# A nanobody against a Paenibacillus acetyltransferase

The starting design is a 117-residue nanobody that leans mainly on its third binding loop, CDR3. Its target is a RimJ/RimL family protein N-acetyltransferase from Paenibacillus.

Target sequence: MNLLDNNLRLRPIIMPEDVAIAIPWYLDPEVLYYSEGGESSTKYDSDRVQAMYNYLLNKAEVYIIEVDTKNGWLPIGDVSLFHESGVPIVIGNPEYRSKGIGKRVIQLIINRAKELGRKNISTNGIYTFNERSCRLFESLGFTMVERFIDDDGNECYRFNLVL

Starting design: QVQLVESGGGLVQSGDSLRLSCTASGRIFSEMIMGWYRQAPGKRRELVADILGDGSKNYADSVKGRFTISRDNTKDTVYLQMNSLKPEDTAVYYCNADGFRGNGKYWGKGTQVTVSS

The two are predicted to dock like this:
């Protein structure tokens, strides 16, 4: 079921077809820097993207973020709503970053969580150096409920929103 | 939570072989990427090899043809067979389990491998 906000939609991922679409997003050093905890030697390829999406599908609703253009719906990233904790989001197409799209995406996820009867939404650990993500969740009313150091030694926040 | 325990490290001579083992305790092994990283003194930790849940394997260029990663999901164990060891392979070797997107990254405490000339 698509989640829609005017020219923005979240459509359920289609496996394995969406793997090819997503590969360029996960070759982007900026994406990897914020998703892998800074500088990393891990490189994504088709197999790793496929493994990631299969893993996420076992634990979450997984959506492709698309924008309506004159040439049709353009995939630009992904977002997941975990059954337990987690709302990871990637805006993979750099032309669509810093344009308020992340906020609209997470608002659609908030609405979906309410439809599911959820009492709250929590993030997984968000690196403290990922200021854009921290501001994004704060702008939607999420509050920091935990600060911790992960196994890699990175400082992280966990945010929560009561629904 | 997942705890990872490495074993099999030691002191060997150039050209020798070693086999590292890493056993996971806890909830879920077969869905995670399991891997081996190493860190030599004064260097950054680097990926040596990883193995995906479907059995696909990746290796660092420096170890291709010499090292083999494998997993036994019935024992929640990942192995690293290290052949033709060189002094450059001297490092602490860490087992890693990766649940993607901040959903559980776990590290073992490491096992020392020392390769003398």
């Amino acid at each position: 079921m698509n989640l829609l906000d005017n020219n923005l939609r979240l459509r359920p991922i289609i496996m394995p077809e969406d793997v090819a679409i997503a590969i360029p997003w996960y070759l982007d050093p900026e994406v990897l820097y914020y998703s892998e905890g800074g500088e990393s030697s891990t490189k994504y390829d088709s197999d790793r993207v496929q493994a990631m999406y299969n893993y996420l599908l076992n634990k979450a609703e997984v959506y492709i973020i698309e924008v309506d253009t004159k040439n049709g719906w353009l995939p630009i990233g992904d977002v997941s709503l975990f059954h337990e904790s987690g709302v990871p989001i990637v805006i993979g197409n750099p032309e669509y970053r810093s344009k308020g799209i992340g906020k609209r995406v997470i608002q659609l996820i908030i609405n979906r969580a309410k439809e599911l009867g959820r009492k709250n939404i929590s993030t997984n650990g968000i690196y403290t150096f990922n200021e854009r993500s921290c501001r994004l969740f704060e702008s939607l009313g999420f509050t920091m409920v935990e600060r911790f150091i992960d196994d890699d030694g990175n400082e992280c926040y966990r945010f929560n929103l009561v629904l | 939570q997942v705890q990872l325990v490495e074993s099999g490290g030691g002191l060997v001579q150039s050209g020798d072989s070693l086999r590292l083992s890493c056993t996971a305790s806890g909830r879920i092994f077969s869905e995670m990427i399991m891997g081996w990283y190493r860190q030599a003194p004064g260097k950054r930790r680097e990926l040596v090899a990883d193995i995906l849940g479907d059995g696909s394997k990746n290796y660092a260029d420096s170890v291709k043809g010499r090292f083999t990663i494998s997993r036994d999901n019935t024992k929640d164990t990942v192995y690293l067979q290290m052949n033709s060891l060189k002094p450059e392979d001297t490092a602490v070797y860490y087992c890693n389990a990766d649940g993607f997107r901040g959903n559980g990254k776990y590290w073992g405490k490491g096992t020392q491998v020392t390769v003398s000339s």

All structures and outcomes here are model predictions rather than experimental findings. Numbering runs sequentially along each chain and follows no antibody scheme.

In CDR3, Phe100 rests on the target's helical Ala51, Met52 and Tyr55, while Arg101 reaches the target's Asp78. Binder residues Glu31, Asp50 and Lys105 form salt bridges with the target's Lys59, Arg48 and Asp152, respectively. Each candidate alters the parent sequence, meaning the best design so far.

## Lysine in place of Arg101

Does this CDR3 replacement improve complementarity with the target?

Result: Yes, predicted binding improves, and the candidate becomes the parent sequence.

Like arginine, lysine bridges to the target's Asp78, hydrogen-bonds to Tyr26 and packs against Leu56 and Pro88. It trades packing on the target's Met52 for packing on Tyr26 and adds a backbone hydrogen bond with Asn124. The slimmer side chain may fit better while supplying the same charge.

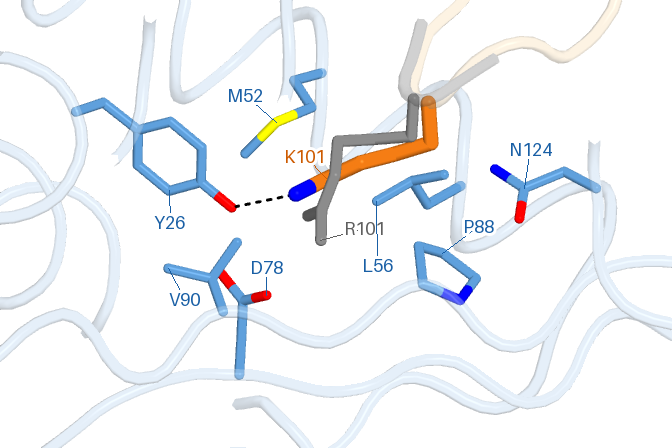
Lysine in place of Arg101, with the old side chain gray, the new one orange and target residues, including Tyr26, Asp78 and Asn124, blue. The close-ups each come from a single predicted structure, whose polar contacts are dashed; only those that persist from model to model count as bonds in the text.

## Leucine in place of Ile33, tyrosine in place of Phe100

Could you say whether these replacements in CDR1 and CDR3 are favourable?

Result: They are predicted to be unfavourable, so the parent sequence stays.

Leu33 only grazes the target's Arg48, as isoleucine does. Tyr100 keeps the target's Met52 and Tyr55 but loses Arg48 and Ala51. Its hydroxyl may unseat the ring, although the two effects cannot be separated.

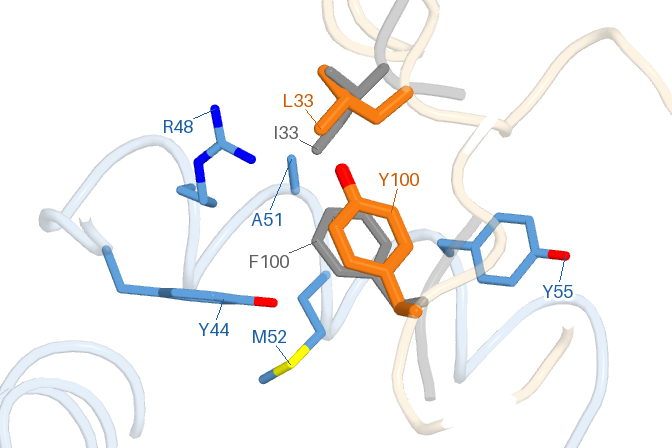
Tyrosine in place of Phe100 and leucine in place of Ile33, with target Arg48, Ala51, Met52 and Tyr55.

## Tryptophan in place of Phe100, tyrosine in place of Lys105

Does this CDR3 pair compromise recognition of the target?

Result: Yes, predicted recognition is severely compromised, and both are dropped.

No reliable bound arrangement emerges, so the new contacts are unknown. Tryptophan may be too large for the helical surface under Phe100, and tyrosine lacks the charge that pairs Lys105 with the target's Asp152.

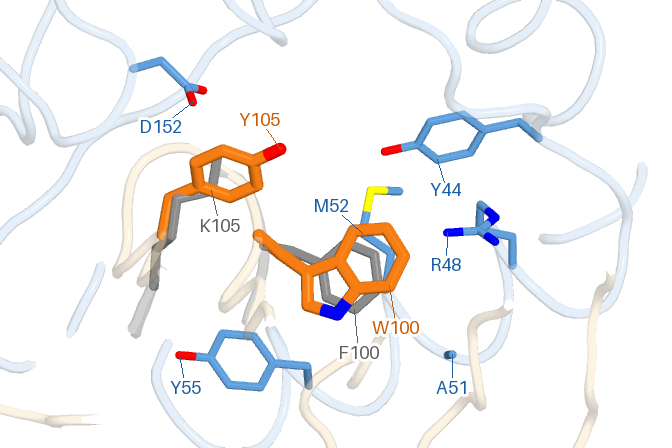
Tryptophan in place of Phe100 and tyrosine in place of Lys105, with target Met52, Tyr55 and Asp152.

## Asparagine in place of Asp50, leucine in place of Phe100, methionine in place of Gly104

Would these replacements in CDR2 and CDR3 tighten or loosen the grip?

Result: They are expected to loosen it greatly, and none is kept.

The binder cannot be placed with confidence. Asn50 removes the charge facing the target's Arg48, Leu100 gives up the aromatic ring, and Met104 adds bulk where glycine brushes the target's Tyr55. Any of these could contribute.

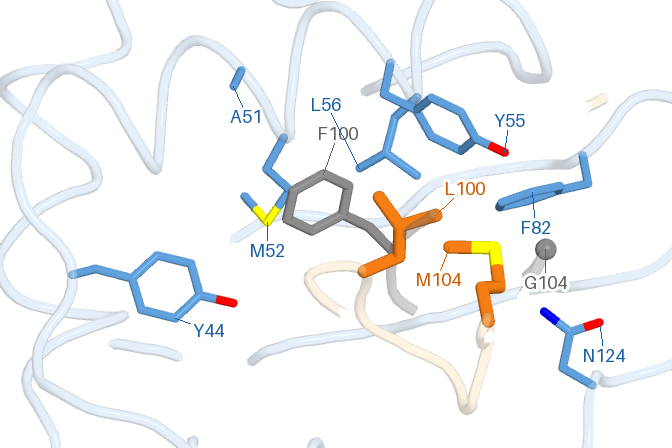
Leucine in place of Phe100 and methionine in place of Gly104, with target Met52, Tyr55 and Phe82.

## Tyrosine in place of Asp50, isoleucine in place of Asn103, tyrosine in place of Lys105

Is this candidate worse at binding than the parent sequence?

Result: Yes, it is predicted to be far worse and is discarded.

Again the model finds no dependable placement. In the parent sequence, Asp50 and Lys105 bridge to the target's Arg48 and Asp152, and Asn103 hydrogen-bonds to its Tyr55. Losing these polar groups together may be too costly.

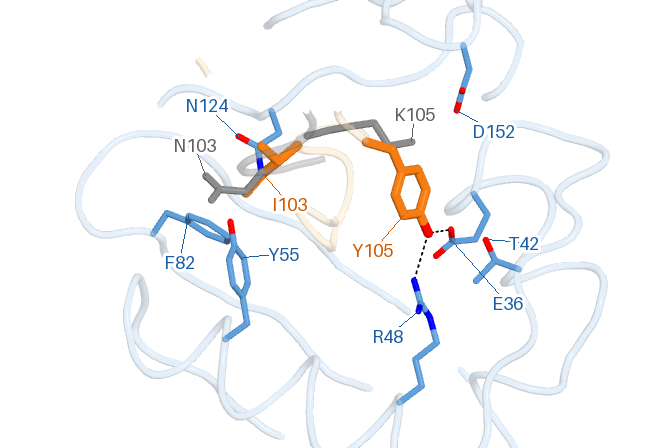
Isoleucine in place of Asn103 and tyrosine in place of Lys105, with target Tyr55, Phe82 and Asp152.

## Tryptophan in place of Ile33, isoleucine in place of Gly99

Do larger side chains in CDR1 and CDR3 improve complementarity?

Result: No, computed binding worsens sharply, and the parent sequence stands.

Ile33 and Gly99 make only glancing contact with the target's Arg48 and Tyr55, respectively. A light contact need not mean spare room, so crowding is possible, but there is no trustworthy complex to show it.

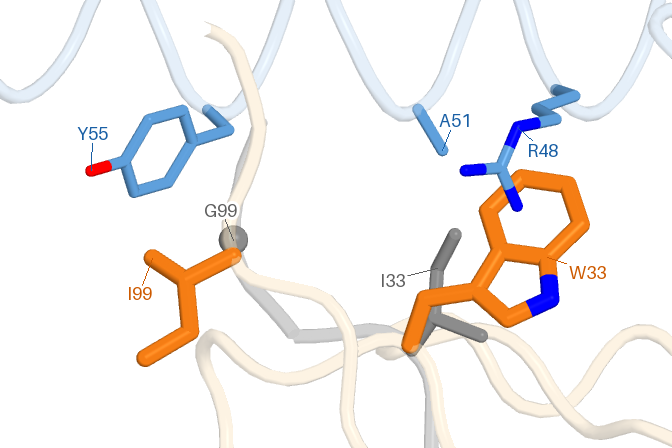
Tryptophan in place of Ile33 and isoleucine in place of Gly99, with target Arg48, Ala51 and Tyr55.

## Serine in place of Gly99, leucine in place of Lys101, glutamate in place of Gly104

Would you call this CDR3 trio favourable for binding?

Result: No, the prediction is strongly unfavourable, and it is set aside.

Ser99 packs against the target's Tyr55, but the binder's Asn103 loses contacts there, and Glu104 finds no lasting partner. Leu101 retains some packing while forfeiting the bonds to the target's Asp78, Tyr26 and Asn124. That site probably needs a charged tip as well as a hydrocarbon stem.

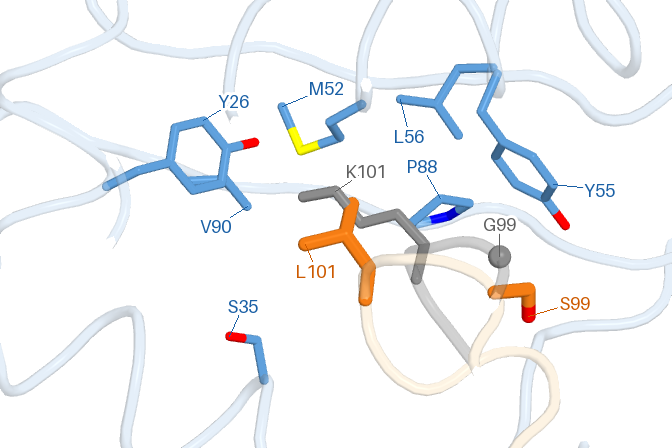
Leucine in place of Lys101 and serine in place of Gly99, with target Tyr26, Met52, Tyr55 and Pro88.

## Leucine in place of Asp50, isoleucine in place of Ser56, arginine in place of Gly99

Is recognition compromised by these CDR2 and CDR3 replacements?

Result: Yes, modelled recognition suffers, so none carries forward.

Leu50 loses the salt bridge to the target's Arg48, and Ile56 loses serine's hydrogen bond to the target's Asp47. Arg99 hardly reaches the target's Tyr55, and the binder shifts. Nonpolar side chains seem poorly matched to this charged end of the helix.

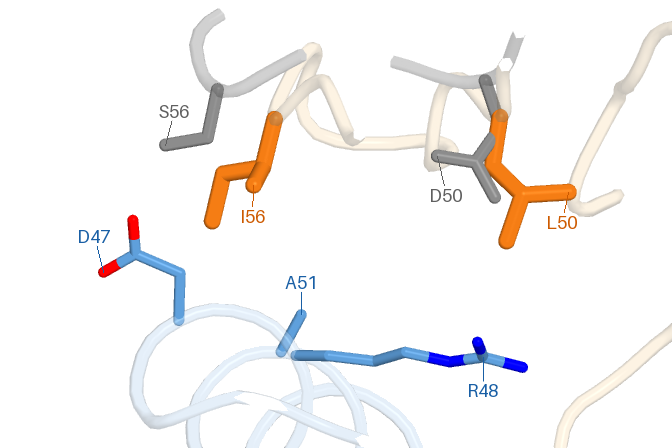
Isoleucine in place of Ser56 and leucine in place of Asp50, with target Asp47, Arg48 and Ala51.

## Aspartate in place of Glu31, valine in place of Ile33

Would shortening these CDR1 side chains tighten or loosen the grip?

Result: It tightens in the prediction, and both join the parent sequence.

Asp31 keeps the contacts with the target's Tyr55 and Asn58 and makes a salt bridge to Lys59, which Glu31 makes in the starting design but not in the parent sequence. Val33 still just skims the target's Arg48. The shorter acid may position its charge better, though neither replacement is tested alone.

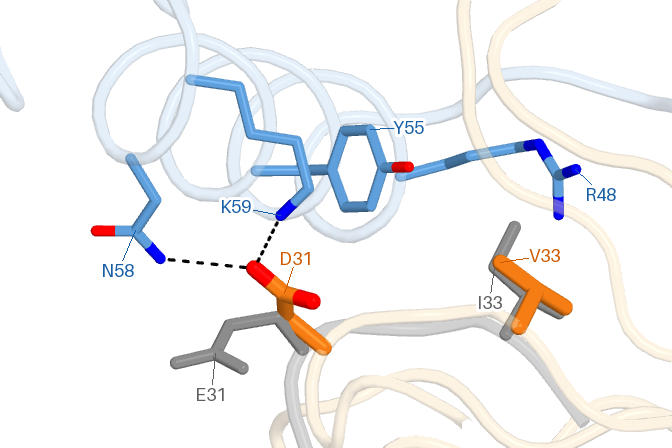
Aspartate in place of Glu31 and valine in place of Ile33, with target Arg48, Tyr55, Asn58 and Lys59.

## Threonine in place of Ser56, lysine in place of Asn58, glutamate in place of Gly102

Does this candidate bind less well than the parent sequence?

Result: No, it is predicted to bind better and takes over as the parent sequence.

In CDR2, Lys58 turns a faint contact into salt bridges with the target's Asp45 and Asp47, while Thr56 stays at the margin. In CDR3, Glu102 gains a backbone hydrogen bond with the target's Asn124 as Lys101 loses its own. Better charge matching plausibly contributes to the shared gain.

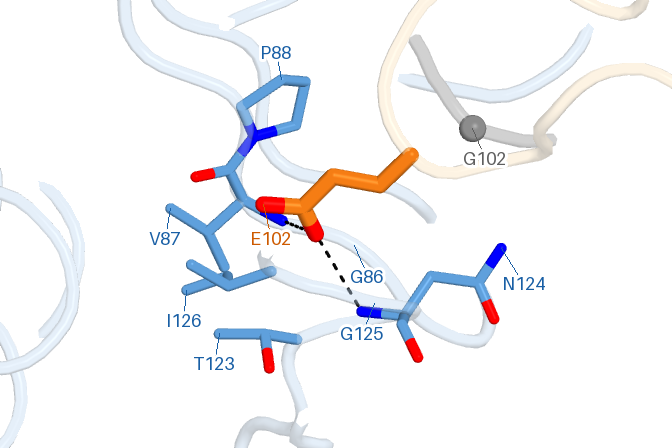
Glutamate in place of Gly102, with target Pro88, Asn124 and Gly125.

## Isoleucine in place of Met34, valine in place of Gly99, alanine in place of Asn103

Do these replacements in CDR1 and CDR3 improve the fit?

Result: Yes, computed binding improves, and all three are kept.

The binder settles into a shifted position. Val99 packs on the target's Tyr55. Ala103 forms a backbone-to-backbone hydrogen bond with the target's Gly125 and nestles against Ile126, Tyr127 and Cys156, perhaps because a small side chain allows a close approach. Position 34 has no stable target contact before or after.

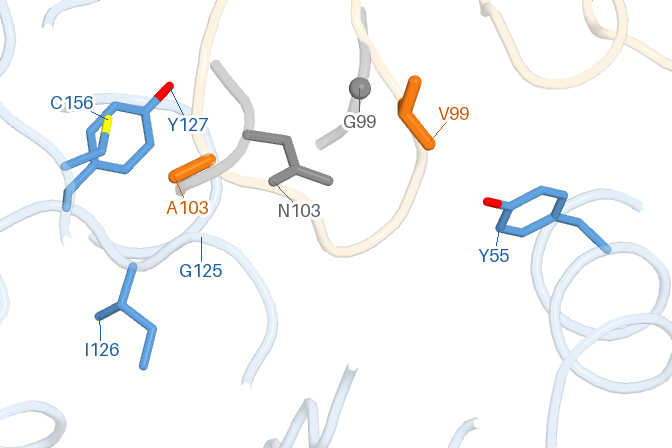
Alanine in place of Asn103 and valine in place of Gly99, with target Tyr55, Gly125, Tyr127 and Cys156, the old binder overlaid on the new pose.

## Phenylalanine in place of Lys101, arginine in place of Gly104

Could you say whether this CDR3 pair favours binding?

Result: It is predicted to be highly unfavourable and is rejected.

Phe101 preserves the packing but loses the bonds to the target's Asp78 and Tyr26. Arg104 gains a salt bridge to the target's Glu146 and packs on Phe148 and Asp150, but gives up glycine's backbone bond with Tyr127. The new contacts apparently cannot repay these losses.

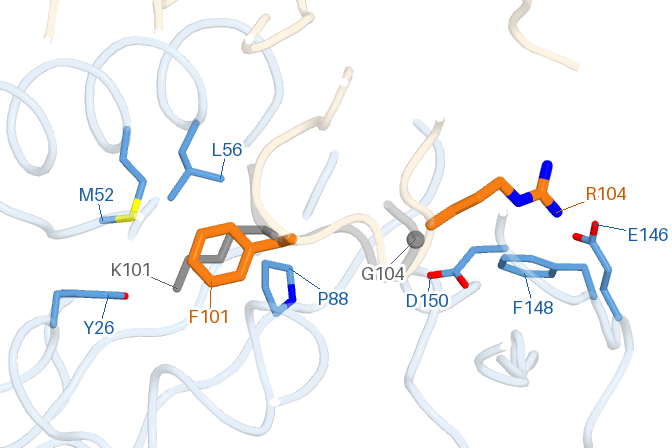
Phenylalanine in place of Lys101 and arginine in place of Gly104, with target Tyr26, Pro88, Glu146 and Phe148.

## Leucine in place of Ala103

Does this single CDR3 replacement compromise recognition?

Result: Yes, predicted recognition declines, and alanine stays.

Leucine packs on the same target residues, Gly125, Ile126, Tyr127 and Cys156, but the backbone-to-backbone bond disappears. Its longer side chain may hold the two chains apart.

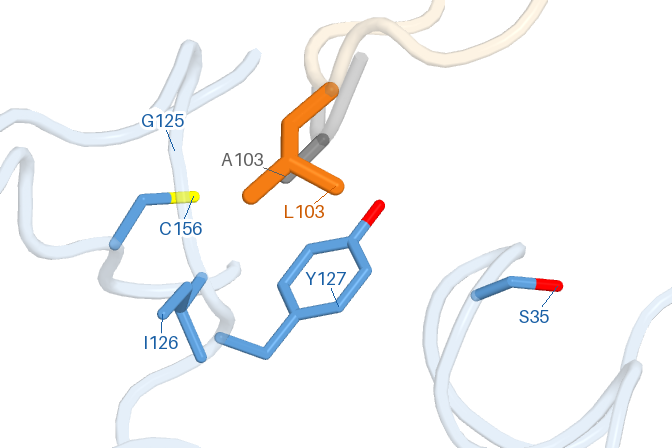
Leucine in place of Ala103, with target Gly125, Ile126, Tyr127 and Cys156.

## Glycine in place of Asp98

Would removing this CDR3 side chain tighten or loosen the grip?

Result: Likely neither, by the prediction, so the parent sequence is retained.

Glycine removes a negative charge near the target's Glu36, but the binder's Lys105 loses its salt bridge to that same residue. The effects may cancel.

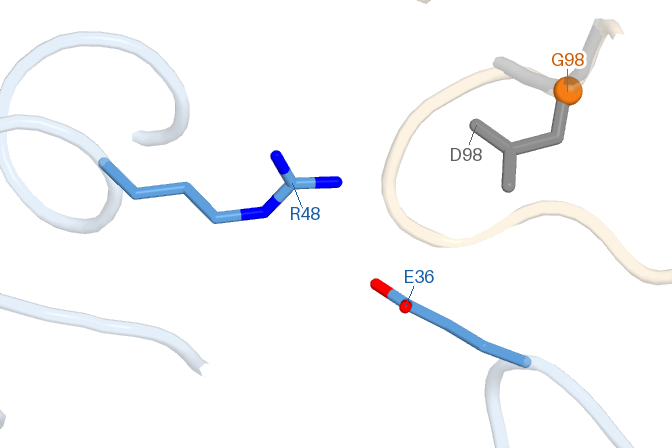
Glycine in place of Asp98, with target Glu36 and Arg48.

## Alanine in place of Leu52, glutamate in place of Asp98, valine in place of Ala103

Is this candidate a poorer binder than the parent sequence?

Result: No, it is predicted to be about equivalent, and the parent sequence stays.

In CDR2, Ala52 loses leucine's packing on the target's Arg48. Glu98 bridges to the target's Lys43 and Arg48 while remaining near Glu36. Val103 keeps its packing, adds the target's Phe148 and bonds backbone to backbone with Asn124 instead of Gly125. Gains and losses appear to balance.

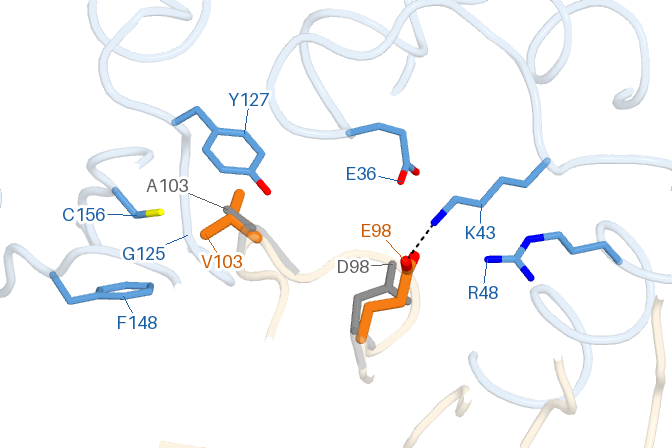
Valine in place of Ala103 and glutamate in place of Asp98, with target Lys43, Arg48, Gly125 and Phe148.

## What this target wants from a binder

The best design carries Asp31, Val33, Ile34, Thr56, Lys58, Val99, Lys101, Glu102 and Ala103. It is predicted to bind far better than the start, with a confidently modelled interface.

Final design: QVQLVESGGGLVQSGDSLRLSCTASGRIFSDMVIGWYRQAPGKRRELVADILGDGTKKYADSVKGRFTISRDNTKDTVYLQMNSLKPEDTAVYYCNADVFKEAGKYWGKGTQVTVSS

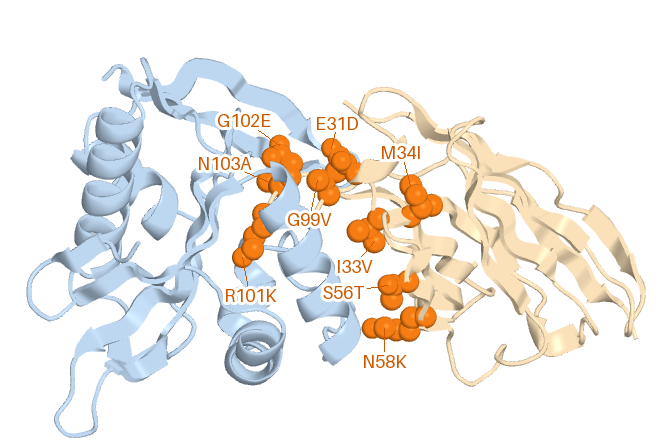
The final complex, with the target pale blue, the binder pale orange and side chains that differ from the start as orange spheres.

The predictions favour a CDR3 with Val99 and Phe100 against the helix bearing the target's Tyr55, and Lys101 reaching the target's Asp78 and Tyr26. They favour small residues at binder positions 103 and 104, whose backbones bond to the target's Gly125 and Tyr127. The binder's Trp107 holds the target's Asp151 and Asp152.

Around this core they favour matched charges: binder Asp31, Asp50, Lys58, Glu102 and Lys105 opposite target Lys59, Arg48, Asp45, Arg158 and Glu36, respectively.

They argue against leucine at 103, removing the charge at 50, 101 or 105, and replacing Phe100 or Gly104. Only the first of these warnings rests on a single replacement, so the others are less certain.